Researcher: The site on this Corynebacterium sugar phosphate isomerase/epimerase combines a strand's polar backbone with greasy and charged side chains on nearby helices. A nanobody has to cover the hydrophobic parts while finding partners for the polar groups it buries.

The target is: MNIILSGTFTTRQDFFTLLGRAVWGVERSAPTNLDGMVDLIRESGLSSITVTGSWQVDTLDSERIEEVCDDLDVALKLNF

The starting nanobody is: QVQLVESGGGSVQAGGSLRLSCVASGDTSSILRMGWFRQAPGKEREGVAALFVKTGSAYYADSVKGRFTVSLDNAKNTVYLQMNSLKPEDTALYYCAAYRVNVVSPEDYDPDDYWGQGTQVTVSA

A model of the two together, with the target as the first chain:
Amino acid sequence: MNIILSGTFTTRQDFFTLLGRAVWGVERSAPTNLDGMVDLIRESGLSSITVTGSWQVDTLDSERIEEVCDDLDVALKLNF
Amino acid sequence: QVQLVESGGGSVQAGGSLRLSCVASGDTSSILRMGWFRQAPGKEREGVAALFVKTGSAYYADSVKGRFTVSLDNAKNTVYLQMNSLKPEDTALYYCAAYRVNVVSPEDYDPDDYWGQGTQVTVSA
């Protein structure tokens, strides 16, 4: 199960918000932290997330997002 | 292209049960979620129950929690809604919906979703 998120991501919340819209839809609140991202992945069974556009999320937050994906066996592809 | 065909609607007395079926056909390999919406006369369409196809994790509206069960038969690409302890307030046109994985952006986050034609459920007092 793969999704593609396209846009300009300046904060981790930009990523969480779009991820929530793609997976949970508009009827549910998007994740606001890494634990919420874990819950979303476990519930949906995502195996890959591809990000296109501009990734400007700071290095620490980027590394934490990558670690969550690695821990959950989700392929994170940052294609620019 | 995904086609959804509902069946199992009908009339029942309060306290009764019905089981709705929805068969998905076409390009079903990328369906993320399948579920049920309903629309009563004079009301807006509302979500009833849904599940993630990959994991079977289910989500329910508060008004039906404990009475309705959504389930999936992966081999038949069929989602079911078991409706128990039916009330007159459950009277509505019930729609099956499927959501495909797509490209999502802040400007265009309208996901590919598919809808059936609906099946009527009528619950009499």

Modeller: All structures and binding effects here are computed predictions, not measurements. Numbering is sequential along each chain, with no antibody scheme. Every change is to the binder and is judged against the reference, the best design so far.

Researcher: Would F52I+K54R be expected to raise or lower binding?

Modeller: Lower it, most likely. In CDR2, F52 rests against target V23, W24, E43 and S44, whereas isoleucine loses V23 and W24. R54 adds contact with target M1, and binder S57 gains a hydrogen bond to target E43, but these apparently cannot make up for the missing ring.

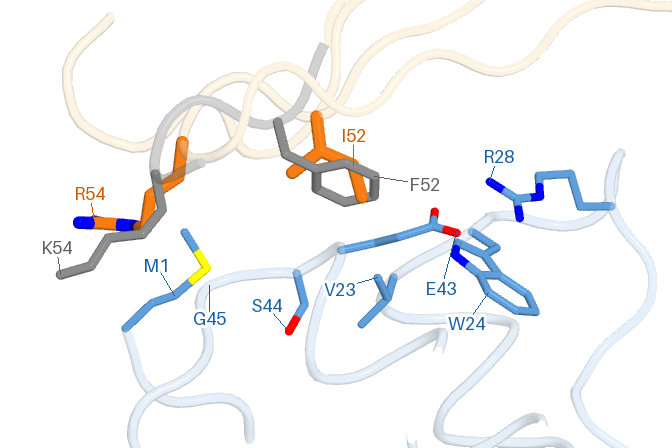
F52I+K54R beside target M1, V23, W24 and E43, with old side chains gray, new ones orange and target residues blue. Only one of the repeated predictions is pictured each time, with dashes for its possible hydrogen bonds; a bond that most other predictions lack is treated as absent in the text.

Researcher: Tell me plainly whether F52L+Y59F helps or harms.

Modeller: It harms predicted binding greatly. L52 loses target W24, while binder position 59 trades target R28 for W24 and E27, and neighbouring contacts rearrange. Both aliphatic replacements at 52 lose W24, suggesting that an aromatic face fits better, though neither comes alone.

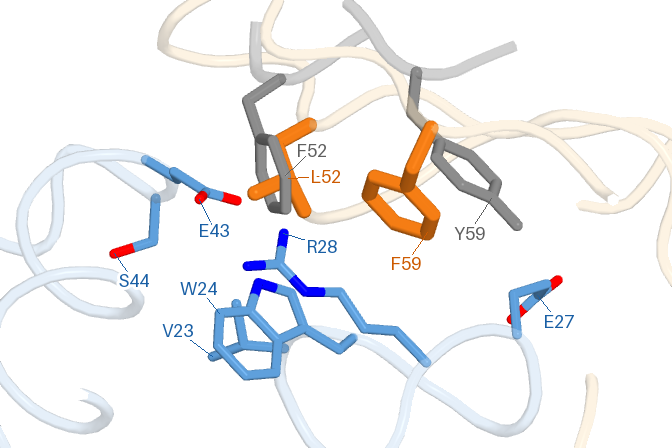
F52L+Y59F near target V23, W24, E27 and R28.

Researcher: Will the target be bound less tightly after I31R+Y109Q?

Modeller: Yes, far less tightly, by prediction. In the reference, I31 in CDR1 grazes target M1, and Y109 in CDR3 lies against target R21 and V26. The variant cannot be placed reliably, so the responsible change is unclear.

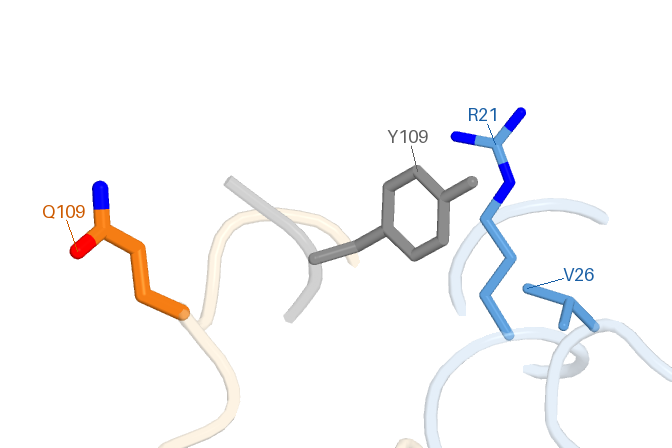
Y109Q laid onto the reference pose beside target R21 and V26.

Researcher: Should V103Q raise or lower binding?

Modeller: Neither; predicted binding stays about the same. In CDR3, glutamine keeps valine's contact with target I4 and also reaches S6, without evident benefit. The starting design remains the reference.

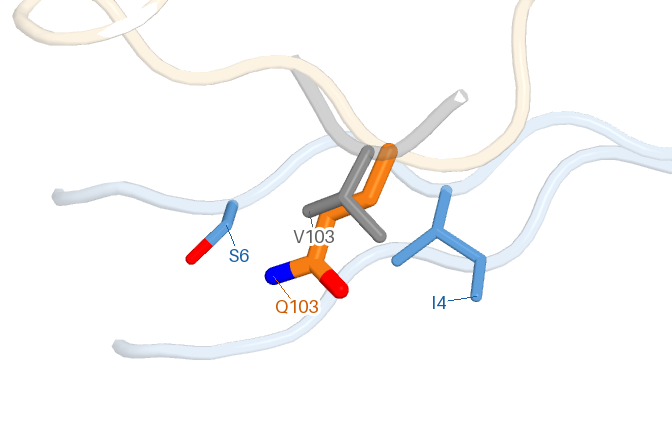
V103Q beside target I4 and S6.

Researcher: Does Y109W help or harm?

Modeller: Neither, really, in the prediction. Tryptophan meets target R21 and V26 just as tyrosine does, so the larger ring seems to add nothing, and Y109 stays.

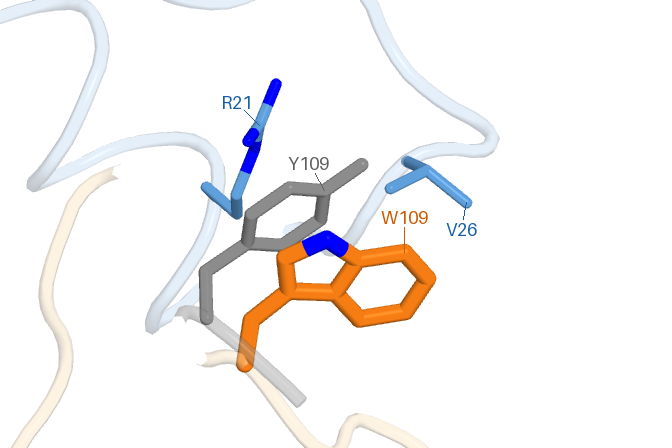
Y109W beside target R21 and V26.

Researcher: Is the target held less tightly after S57D+V103A?

Modeller: Yes, less tightly, as modelled. Binder position 57 still touches target E43, and 103 still touches target I4. Aspartate may be repelled by the glutamate, and alanine may cover the isoleucine less well, but the contacts cannot separate these explanations.

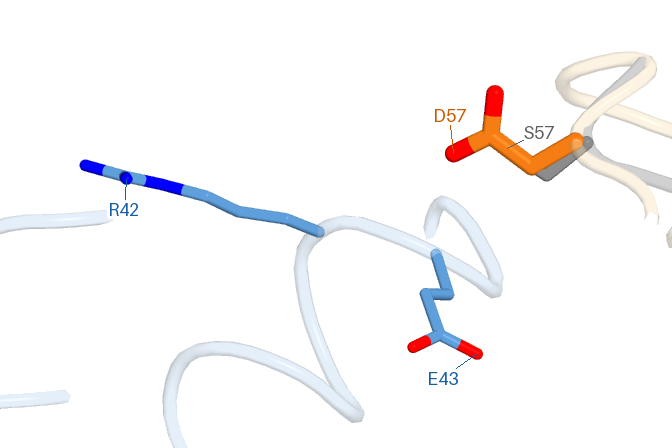
S57D near target R42 and E43.

Researcher: Which way would R33Q+K54G+A58T move binding?

Modeller: Sharply down, the prediction says, with no dependable pose. In the reference, R33 in CDR1 forms a salt bridge with target E27 and a hydrogen bond to the backbone of target V23. Binder K54 touches target G45, while A58 has no steady contact. Losing the arginine's charge is a plausible cause, though this step does not isolate it.

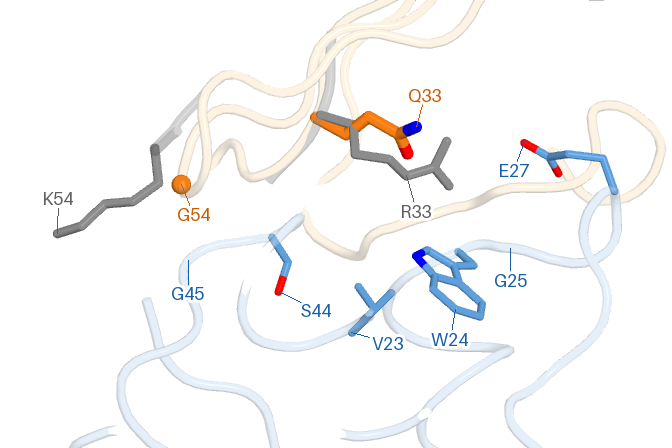
R33Q+K54G laid onto the reference pose near target V23, E27 and G45.

Researcher: Plainly, does P106Q help or harm?

Modeller: It helps predicted binding and enters the reference. P106 in CDR3 touches target L18, but proline has no backbone NH to donate. Q106 keeps that contact, makes a backbone-to-backbone hydrogen bond with target S6, bonds to the backbone of T8, and lies against G7 and F9. It appears to extend CDR3's pairing with the target strand, although binder S105 loses contact with S6.

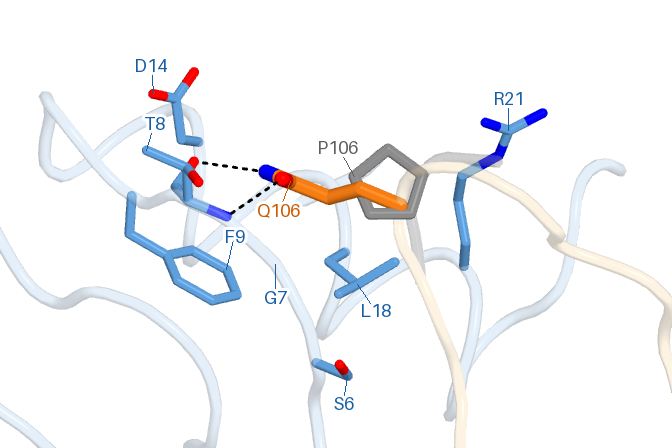
P106Q beside target S6, G7, T8, F9 and L18.

Researcher: Will T55S+N102E+Q106P loosen the hold?

Modeller: Yes, a much looser hold is predicted. Proline gives up the new strand contacts. S55 keeps its hydrogen bond to the backbone of target E43 but loses threonine's packing, while E102 retains the backbone bond with target I4. Binder R33 also loses its salt bridge, and F52 and Y59 lose target W24 and R28, respectively.

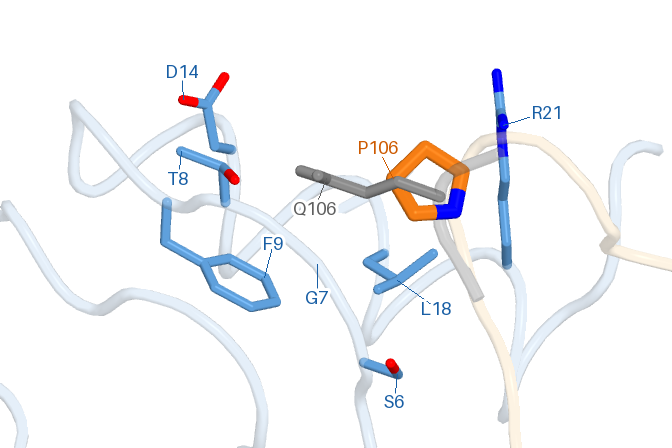
Q106P beside target S6, G7, T8, F9 and L18.

Researcher: Relative to the reference, would D108N+D110G raise or lower binding?

Modeller: Lower it, according to the prediction. Neither CDR3 aspartate has a steady target contact, and G110 only brushes target R21. Yet binder Q106 loses target L18, and Y109 loses a hydrogen bond to the backbone of R21, so the effect may pass through loop shape.

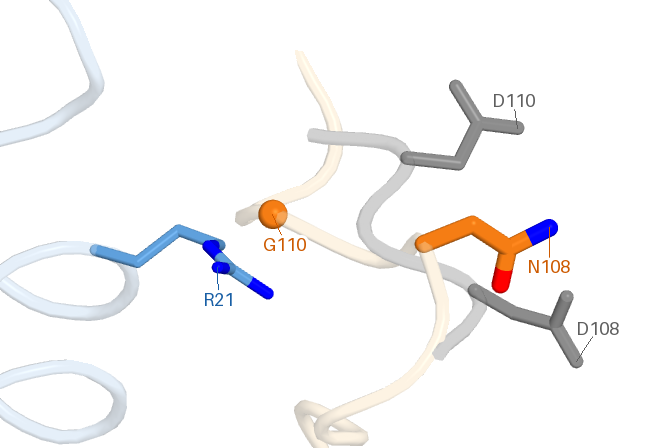
D108N+D110G near target R21, with the old binder laid onto the new pose.

Researcher: Tell me whether A58T+N102G+V104F helps or harms.

Modeller: It helps, as computed, and all three are carried forward. V104 touches target L18 and A22. F104 keeps A22 and the backbone bonds with target I4 and S6, and reaches I3 and L5, while both it and binder Q106 leave L18. G102 preserves the backbone bond with I4, and T58 has no steady contact. The larger ring plausibly fills hydrophobic space between strand and helix, but the credit belongs to the combination.

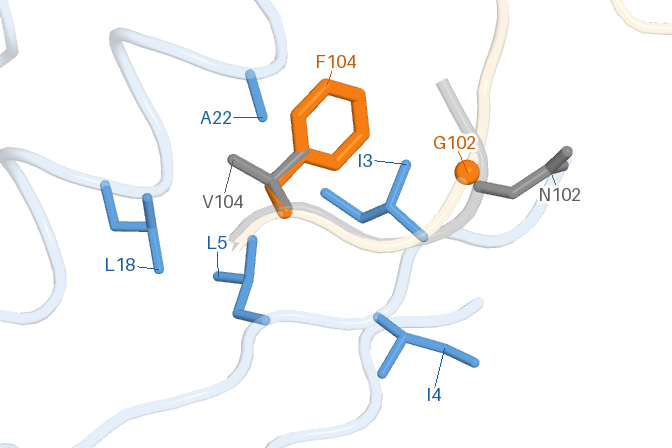
N102G+V104F among target I3, I4, L5, L18 and A22.

Researcher: Will the target be bound less tightly after Y99F+D110G?

Modeller: No, more tightly, by prediction, and this becomes the reference. Neither CDR3 position contacts the target steadily before or after, and binder Y109 loses its packing against target R21, so the contacts do not explain the gain. D110G also appears in an unfavorable pair earlier, so its own contribution is uncertain.

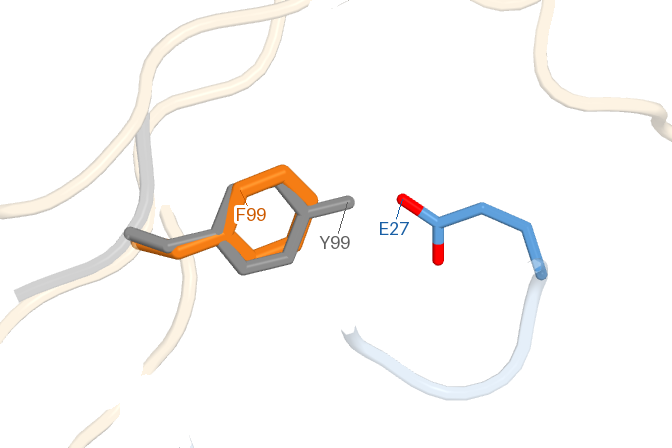
Y99F with target E27.

Researcher: Is G102K expected to raise or lower binding?

Modeller: A large drop is expected. G102 bonds through its backbone to target I4, which lysine hardly reaches. Binder V101 loses target I3, and Q106 loses target G7 and its backbone bond with S6. Lysine seems to disturb the strand pairing, and binder Y109's renewed contacts with target R21 and V26 do not compensate.

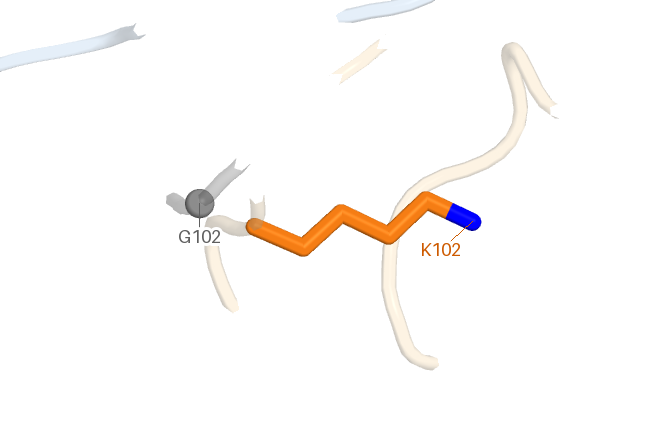
G102K, with no target residue close enough to be drawn.

Researcher: Does R33T+G102L help or harm?

Modeller: It harms modelled binding badly, leaving no trustworthy pose. Threonine cannot reproduce the salt bridge with target E27, and leucine might crowd the pairing at target I4. Either could contribute.

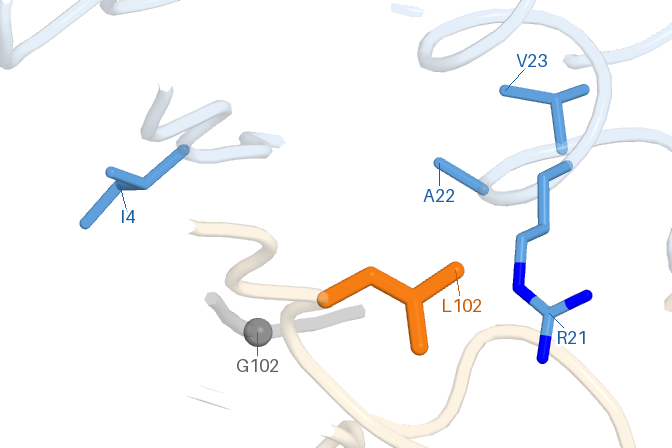
G102L with target I4, R21, A22 and V23.

Researcher: Is binding weaker after S30L+F52N+V103F?

Modeller: Yes, it is predicted to be far weaker, and the binder's placement is uncertain. In the reference, S30 skims target M1, V103 meets target I4, and F52 covers the patch around target V23 and W24. A small polar asparagine probably suits that patch poorly, though the added bulk at 30 or 103 may matter too.

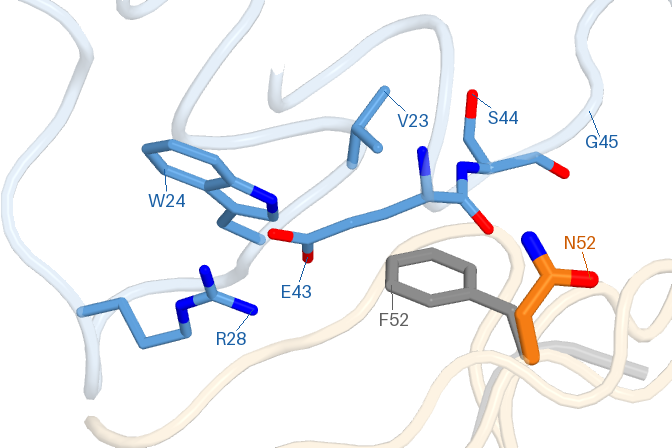
F52N laid onto the reference pose near target V23, W24, E43 and S44.

Researcher: Would R33Q alone raise or lower binding?

Modeller: Lower it greatly, in the prediction, with no reliable pose. R33 pairs with target E27, bonds to the backbone of V23 and leans on W24. Glutamine can form hydrogen bonds but is shorter and neutral, so this isolated change suggests that arginine's reach and charge matter.

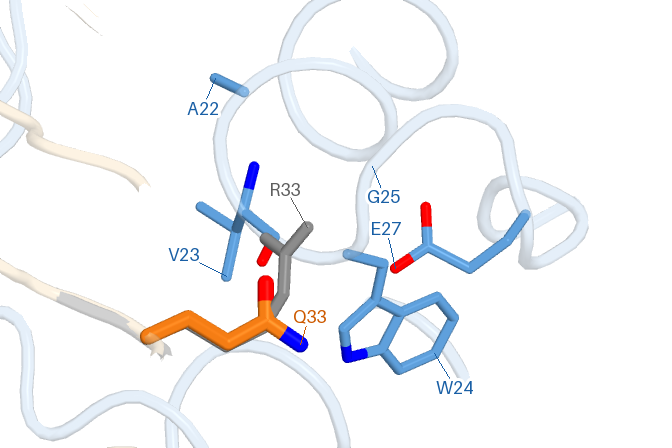
R33Q laid onto the reference pose near target V23, W24 and E27.

Researcher: Does T55G+F104V+Q106P help or harm?

Modeller: It harms predicted binding severely, and no convincing pose emerges. It removes the threonine side chain beside target E43, the ring against target I3 and L5, and the backbone NH available to target S6. Their separate costs are unknown.

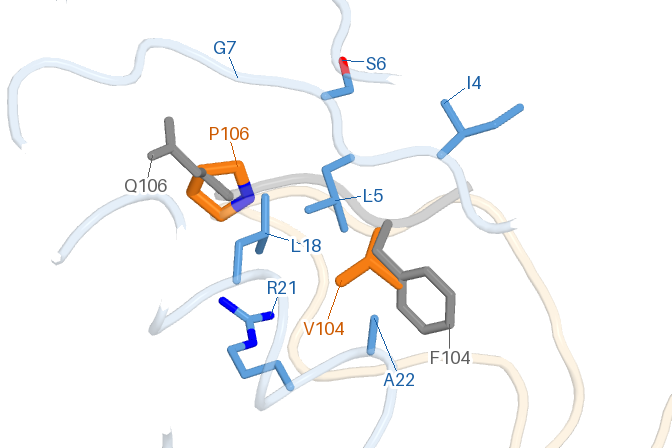
F104V+Q106P with target I4, L5, S6, G7 and A22.

Researcher: Which design comes out best overall?

Modeller: The one carrying A58T+Y99F+N102G+V104F+P106Q+D110G. It is predicted to bind far better than the start, with a confidently modelled interface.

Its sequence is: QVQLVESGGGSVQAGGSLRLSCVASGDTSSILRMGWFRQAPGKEREGVAALFVKTGSTYYADSVKGRFTVSLDNAKNTVYLQMNSLKPEDTALYYCAAFRVGVFSQEDYGPDDYWGQGTQVTVSA

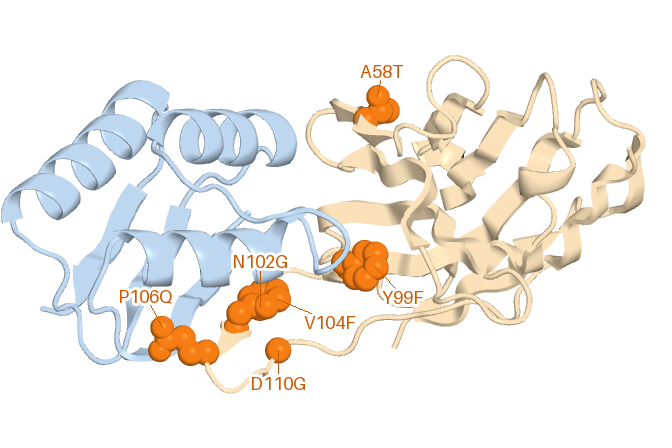
The whole final complex, with the target pale blue, the binder pale orange and side chains that differ from the start as orange spheres.

Researcher: So what does this target want from a binder?

Modeller: The predictions favor a CDR3 that pairs its backbone with target I4 and S6 through binder positions 102, 104 and 106. The best combination has glycine at 102, an aromatic ring at 104 against target I3, L5 and A22, and glutamine at 106. Beside the strand, they favor arginine at binder 33 for target E27, probably phenylalanine at 52 for target V23 and W24, and more tentatively threonine at 55 for target E43. Glutamine at binder 103 and tryptophan at 109 are tolerated in the starting design.

The clearest things to avoid are glutamine at 33, lysine at 102 and proline at 106. Combined changes also caution against losing the ring at 52 or placing an acid at 57 beside target E43.